Client: A phenylalanine sits on a strand in the binding site of my target, a YigZ family protein from Bacillota. How does my 90-residue minibinder meet it?

The target: MREKYQTVMIQAKAETEEKKSRFIAICQPLASESEAIGFVCRVRQDYPDASHHVYAWILGGDLNLQRFSDDGEPQGTAGLPVLDVLRKRGIDQAGIVVVRYFGGTLLGTGGLARAYARAAALALEGARPVQMQLCQTFSLTVGYAVQERLRRRLEIAGCQLTGCRYGQTVDLQVAVPLARAGELNQICADVTGGTVDPKPAGLIYRPLPPPDPPPA

The starting binder: FDDDDEEGENVIDIEMTDPNLTLRDLVKQLADELKSKIKPGEVYSYDVTDLEGRTYRLNYRLRREGDDLKVVAKVRDEYGDIAIYSFPVN

Structure prediction before any mutation:
């Protein structure tokens, strides 16, 4: 698994105009090919009368799959320019659909490529490119007497609290960059005298820097 | 982007007959077979027909991506849409 990769944080839309043609680009993160297909389908449903629904996506991982379509534009004038926007920015696990309403004025092949790339680039930047880091998640069971001190120490060390349950004890879920997973054990040993044994729960990607915490 | 010259001289026809084998599985199998014999500048080409009668043109070549050497498969479907797969050569 990759230690880090770059993706986008949110869905974003941008609209441009070139010689009376409208270009509406939508960019979003994608976890799978099924999600990519669903994304294209939803955009087609939202803009059913558009002249073209051009798309490209990159899905890294085992197969490192990239896909694009010109969707009726001249070959090589739309889908590849959109794919290249993702490639040049180093974006993975994301896709872009660019919807075009033909405005009656021809753009030529170079003009089309630039128009598609421009709309795609604006949507990409609006989607907030972000670097993802591979993290080990842990489950911790800690007593109420020490849980506040432990949470503070974990926060100072840059560990992310991802879940919390209050019962007879406090159950915490935390994420730590994989390269630093050993630090979690040491912090727990220091704060609790060894009464907390972190249980690894899996691997997950988290944004860098961490996003603002949402309400619990 | 123009791929008219990316076809190999001899195109191999493949008919998929195993209902448990996906196109992605076949793409990977062919890449694994080519890893030991494909050389820079060579293109290996296949025409694939799946169980539903859909057709694909597969073109394989060796490419360097950063520090890695990879077999890259470009798969064109009957609508002209392209999927690009990359397989490390180890």
């Amino acid at each position: 698994m990759r230690e880090k990769y770059q993706t986008v944080m949110i869905q974003a839309k941008a609209e441009t105009e070139e010689k009376k043609s409208r270009f509406i680009a939508i960019c979003q993160p994608l976890a799978s090919e099924s999600e990519a297909i669903g994304f294209v389908c939803r955009v087609r449903q939202d803009y059913p009368d558009a002249s073209h629904h051009v798309y490209a996506w990159i899905l890294g991982g085992d197969l490192n799959l990239q896909r694009f379509s010109d969707d009726g534009e001249p070959q090589g004038t739309a889908g590849l320019p959109v794919l290249d926007v993702l490639r040049k920015r180093g974006i993975d696990q994301a896709g872009i659909v660019v919807v075009r309403y033909f405005g009656g004025t021809l753009l030529g092949t170079g003009g089309l490529a630039r128009a598609y790339a421009r709309a795609a680039a604006l949507a990409l930047e609006g989607a907030r490119p972000v670097q993802m880091q591979l993290c080990q998640t842990f489950s911790l069971t800690v007593g109420y007497a020490v849980q506040e001190r432990l949470r503070r120490r974990l926060e100072i060390a840059g560990c992310q609290l991802t879940g919390c349950r209050y019962g007879q004890t406090v159950d915490l879920q935390v994420a730590v960059p994989l390269a630093r997973a050993g630090e979690l054990n040491q912090i727990c040993a220091d704060v609790t005298g060894g009464t907390v044994d972190p249980k690894p729960a899996g691997l997950i990607y988290r944004p860098l820097p961490p996003p603002d915490p949402p309400p619990a | 982007f123009d791929d008219d010259d990316e076809e190999g001289e001899n195109v191999i026809d493949i008919e998929m007959t195993d209902p448990n084998l996906t196109l992605r599985d076949l793409v990977k199998q062919l890449a694994d077979e080519l890893k030991s014999k494909i050389k820079p500048g060579e293109v290996y080409s296949y025409d694939v027909t799946d169980l539903e009668g859909r057709t694909y043109r597969l073109n394989y070549r060796l490419r360097r991506e950063g520090d890695d050497l990879k077999v890259v498969a470009k798969v064109r479907d009957e609508y002209g849409d392209i999927a690009i797969y990359s397989f490390p050569v180890n």

Consultant: The binder's fifth strand pairs with that target strand, its Ile82 and Ile84 making backbone hydrogen bonds to the target's Phe68 and Gln66. These structures, and every verdict on whether a substitution helps, hurts or preserves binding, are computed rather than measured.

Client: The binder's Ile82 also rests against Phe68. Briefly, what does Ile82Tyr do to binding?

Consultant: It is predicted to impair it greatly. The variant has no reliable placement, perhaps because tyrosine is too bulky beside the target's ring. The starting design remains the current lead.

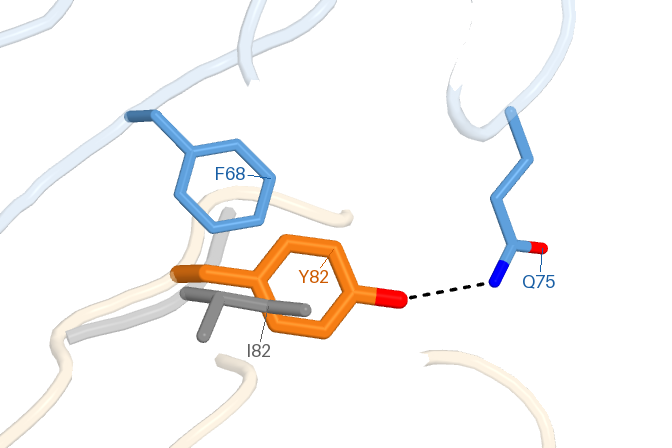
Ile82Tyr near the target's Phe68 and Gln75, with the old side chain gray, the new one orange and target residues blue. Dashes in these pictures mark polar contacts in a single prediction; the text follows the consensus of the predictions, so the two can differ.

Client: Take Ile82His and Ile84Phe at those strand-pairing positions, plus Phe87Ile, where the phenylalanine touches the target's Leu63. Does this variant bind more tightly than the current lead?

Consultant: No, less tightly, by prediction, and its position is uncertain. Losing two strand-favoring isoleucines may unsettle the pairing, but no single substitution can be blamed.

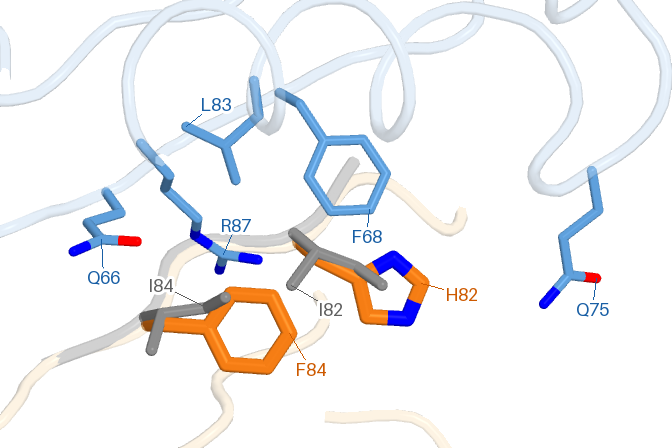
Ile82His and Ile84Phe with the target's Gln66, Phe68, Gln75, Leu83 and Arg87.

Client: The binder's helical Lys28 grazes the target's Leu63, and its Asp81 hydrogen-bonds to the target's Tyr55 and Ser69. How would Lys28Gln and Asp81Phe, with Ile82Leu beside Phe68, change the interaction?

Consultant: They would be expected to weaken it sharply, leaving no dependable binding geometry. Phenylalanine cannot make aspartate's hydrogen bonds, and leucine favors strands less than isoleucine does; either could matter.

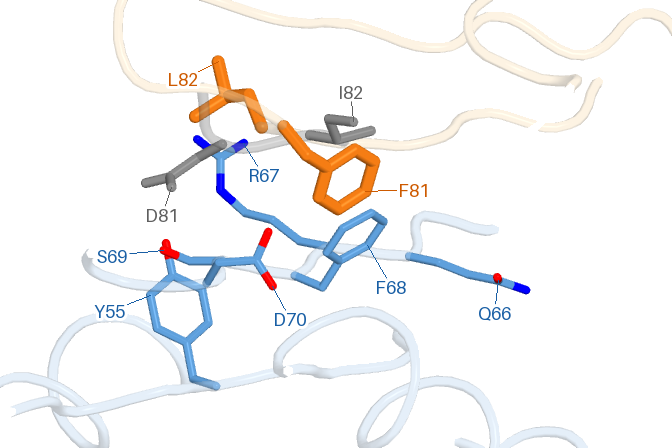
Asp81Phe and Ile82Leu, overlaid on the earlier design's pose, with the target's Tyr55 and Gln66 through Asp70.

Client: Rate Ile82Val, again facing the target's Phe68, as positive, negative or null for affinity.

Consultant: Strongly positive, in the model, so it becomes the current lead. Valine keeps the backbone bonding and packing with Phe68. The binder's Arg76 now meets the target's Gln75, although Asp81 lets go of the target's Tyr55, and Tyr85 of its Leu63. Valine keeps isoleucine's beta branch with one carbon fewer, which plausibly lets the strands settle together better.

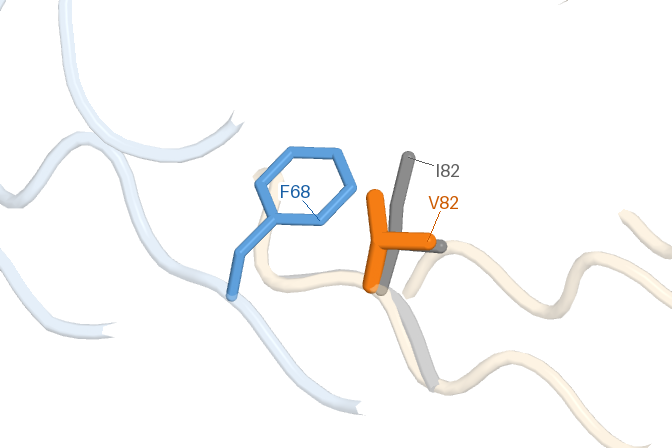
Ile82Val beside the target's Phe68.

Client: The binder's Leu26, in its first helix, has no lasting target contact, and Lys70, on strand four, just brushes the target's Asn64. Briefly, Leu26Phe with Lys70Tyr?

Consultant: Predicted binding improves, and both join the current lead. Phe26 stays off the target and Tyr70 still only brushes Asn64. The binder's Arg63 comes near the target's Arg87, a pairing of like charges, so the contacts don't explain the gain.

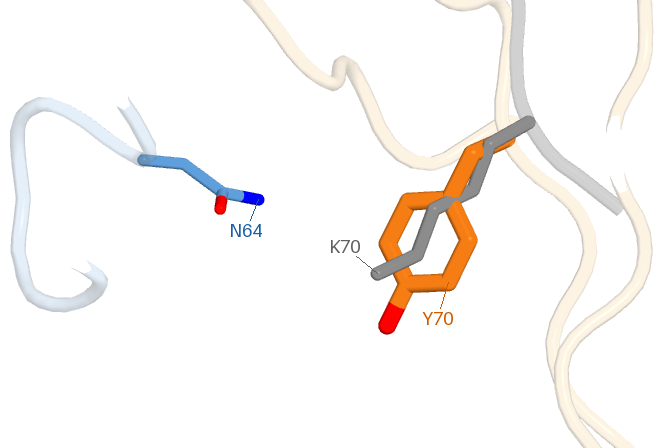
Lys70Tyr beside the target's Asn64.

Client: On the binder's fifth strand, Asp81 hydrogen-bonds to the target's Ser69 and Ala83 lies against its Arg67. Does a variant with Asp81Asn and Ala83Gln bind more tightly?

Consultant: No, far less tightly, the prediction says, with no trustworthy placement. Removing a negative charge near Arg67 may be costly, as may lengthening the side chain beside it.

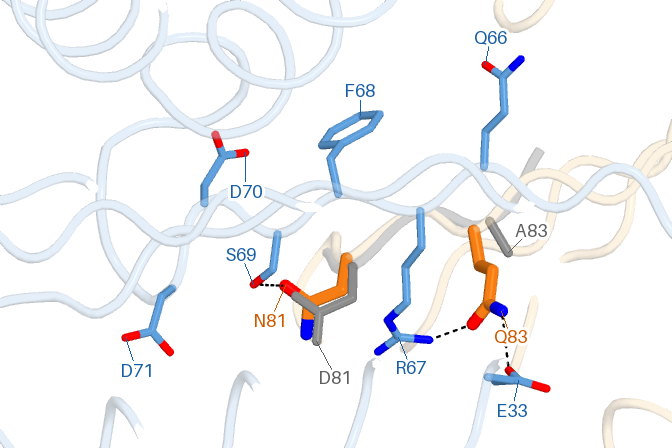
Asp81Asn and Ala83Gln with the target's Glu33 and Gln66 through Asp71.

Client: How would Asp81Glu, Val82Leu and Ile84Trp change things? The old residues meet the target's Ser69, Phe68 and Gln66, respectively.

Consultant: They should weaken the interaction severely, and the model cannot dock this variant convincingly. The charge survives, but every side chain grows, so crowding is a reasonable guess.

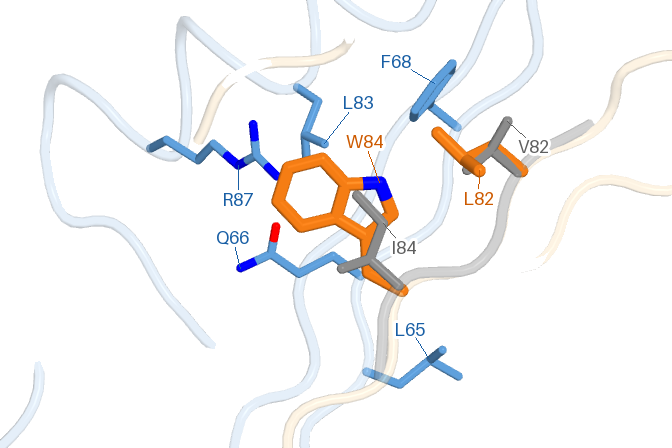
Val82Leu and Ile84Trp, overlaid on the earlier design's pose, with the target's Leu65, Gln66, Phe68, Leu83 and Arg87.

Client: Rate Asn10Glu, Ala83Ser and Tyr85Arg together. Asn10 is in a loop with no regular target contact, while Ala83 touches the target's Arg67 and Tyr85 its Leu65.

Consultant: Positive for predicted affinity, and all three enter the current lead. Ser83 hydrogen-bonds to Arg67, which also gains a salt bridge with the binder's Asp81. Arg85 still lies against Leu65, and Glu10 stays clear. The polar network around Arg67 is a likely contributor, though this variant cannot apportion credit.

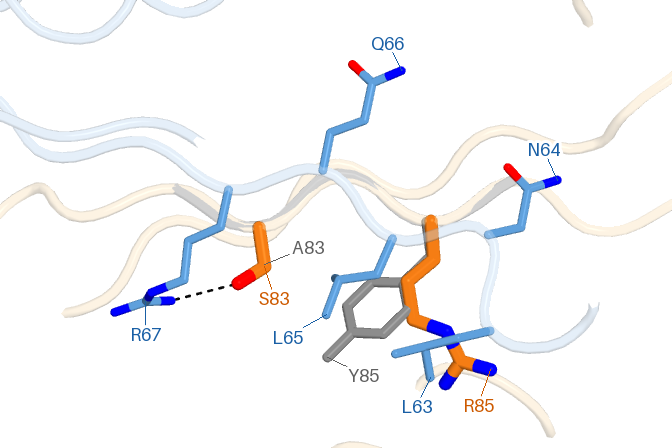
Ala83Ser and Tyr85Arg with the target's Leu63 through Arg67.

Client: The binder's Glu65, on strand three, makes no sustained contact with the target. Briefly, Glu65Ile?

Consultant: Essentially no predicted effect. Isoleucine makes no lasting contact either, which probably explains the indifference. The current lead keeps glutamate.

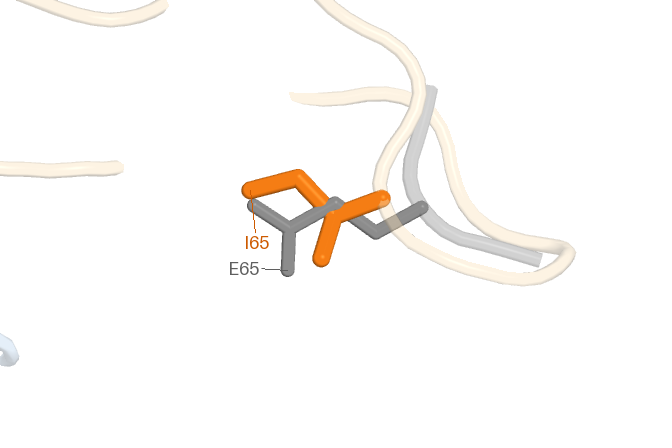
Glu65Ile, with no target residue near enough to draw.

Client: The binder's Ser83 hydrogen-bonds to the target's Arg67. Does the Ser83Ala variant bind more tightly than the current lead?

Consultant: No, less tightly, as modelled. Alanine still touches Arg67, but the hydrogen bond goes, along with Asp81's salt bridge. This isolates serine's contribution, and suggests its hydroxyl holds the arginine where the aspartate can reach it. Serine stays.

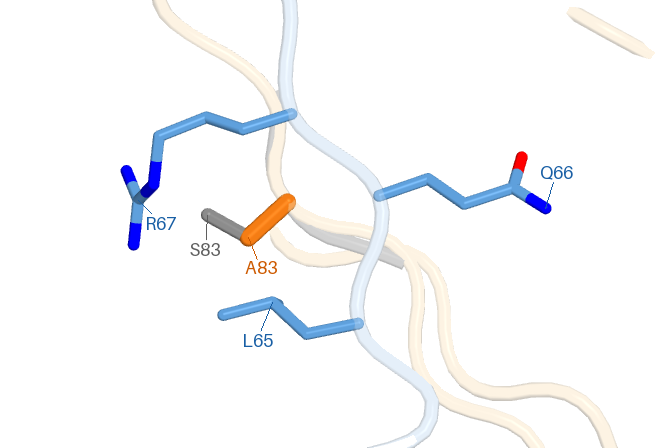
Ser83Ala with the target's Leu65, Gln66 and Arg67.

Client: The binder's Arg76, on strand four, leans on the target's Gln75, and Ile84 pairs with its Gln66. How would Arg76Glu with Ile84Ala change the interaction?

Consultant: It would weaken considerably, by computation. Glu76 scarcely reaches Gln75, while Ala84 keeps the backbone bond. The lost packing, the charge reversal or alanine's weaker strand preference could each be responsible.

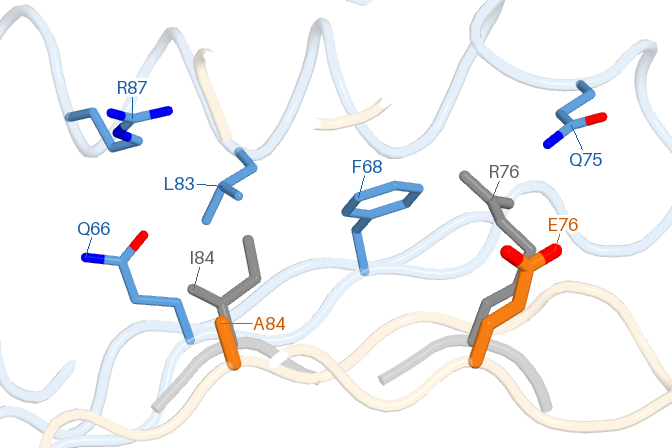
Arg76Glu and Ile84Ala with the target's Gln66, Phe68, Gln75, Leu83 and Arg87.

Client: Rate Asp3Val with Val82Tyr. The binder's loop residue Asp3 skims the target's Leu80, and Val82 pairs with and packs against Phe68.

Consultant: Strongly negative, most likely. Val3 packs against Phe68 and Leu80, and Tyr82 keeps valine's contacts while adding a hydrogen bond to the target's Gln75. But the binder's Arg76 loses Gln75, possibly displaced by the ring. Tyrosine also fares badly here on its own, making it the likelier cause despite the added contacts.

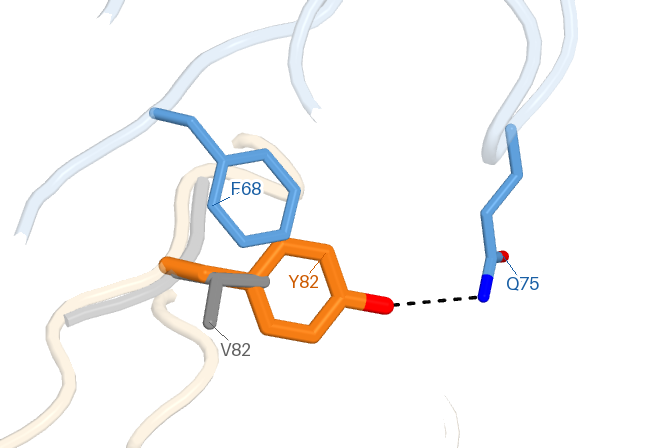
Val82Tyr with the target's Phe68 and Gln75.

Client: Briefly, Glu15Lys on the binder's first strand, with Leu21Met and Leu51Pro in loops? None of the old residues holds on to the target.

Consultant: Predicted binding is about the same. The replacements also stay off the target, presumably too remote to matter, and none is kept.

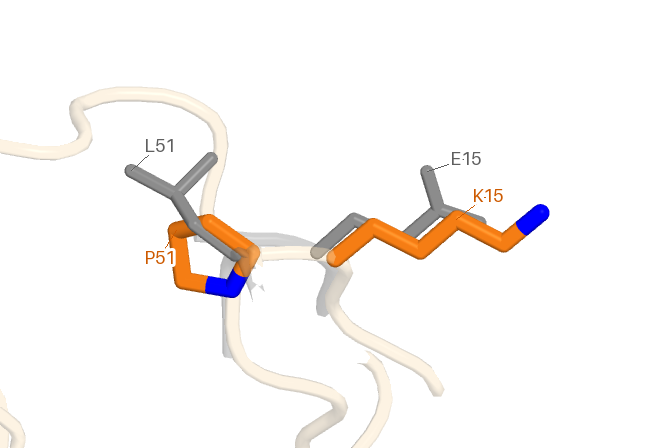
Glu15Lys and Leu51Pro, with no target residue near enough to draw.

Client: Does a variant with Asp3Tyr, Tyr70Ser and Ser83Tyr bind more tightly? The first two old residues graze the target's Leu80 and Asn64, and Ser83 bonds to its Arg67.

Consultant: No, it is expected to bind less tightly. Tyr3 and Ser70 make no stable contact. Tyr83 hydrogen-bonds to Arg67 and packs against it and the target's Leu65. The binder's Asp81 regains the target's Tyr55 but stops packing on Ser69, and the binder's Ser86 loses its backbone bond to Asn64. The larger ring may pry the strands apart, though it isn't tested alone.

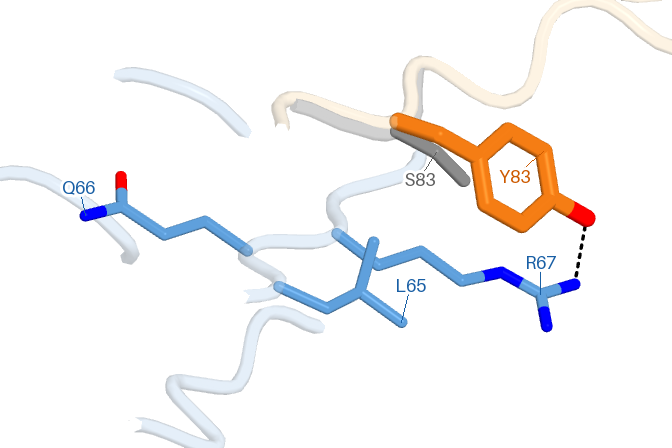
Ser83Tyr with the target's Leu65, Gln66 and Arg67.

Client: How would Asp3Leu, Arg24Val and Ile84His change the interaction? Asp3 skims the target's Leu80, helical Arg24 forms a salt bridge with its Glu33 and touches Leu63, and Ile84 pairs with Gln66.

Consultant: They are predicted to weaken it greatly. Leu3 and Val24 lose touch with the target, while His84 keeps the backbone bond. The binder's Arg85 takes up Glu33, apparently without making up for the loss of Arg24 or Ile84.

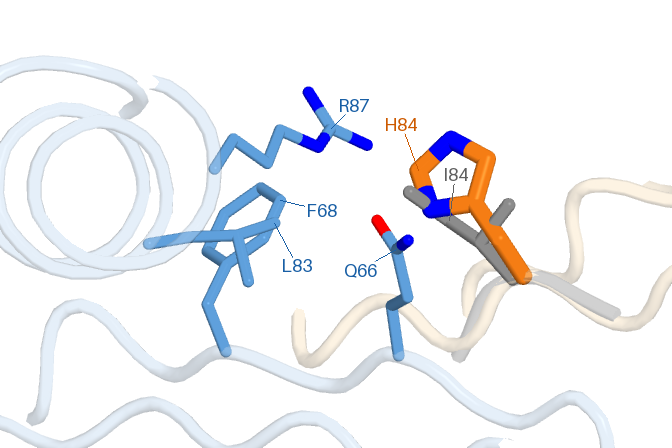
Ile84His with the target's Gln66, Phe68, Leu83 and Arg87.

Client: Which design comes out best overall?

Consultant: The one carrying Asn10Glu, Leu26Phe, Lys70Tyr, Ile82Val, Ala83Ser and Tyr85Arg. It is predicted to bind far better than the start, with a confidently modelled interface.

Its sequence: FDDDDEEGEEVIDIEMTDPNLTLRDFVKQLADELKSKIKPGEVYSYDVTDLEGRTYRLNYRLRREGDDLYVVAKVRDEYGDVSIRSFPVN

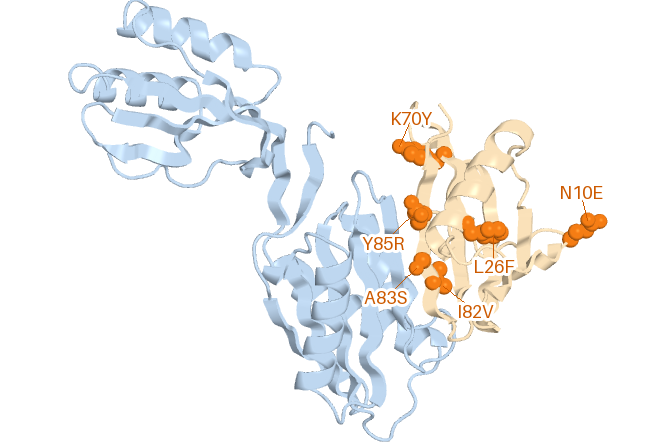
The whole final complex, with the target pale blue, the binder pale orange and side chains that differ from the start as orange spheres.

Client: So what does this target want from a binder?

Consultant: The predictions favor a strand whose residues 82, 84 and 86 pair with the backbone of the target's Phe68, Gln66 and Asn64. The clearest preferences are small, beta-branched valine at binder position 82 and serine at 83, which works with Asp81 to engage the target's Arg67.

They also favor keeping Asp81, Ile84, Arg76 against the target's Gln75, and Arg24 against its Glu33 and Leu63, though these are only changed in combinations. Either tyrosine or arginine at 85 can cover the target's Leu65. Avoid tyrosine at 82, and be wary of enlarging anything from 81 to 84: extra contacts there need not mean better predicted binding.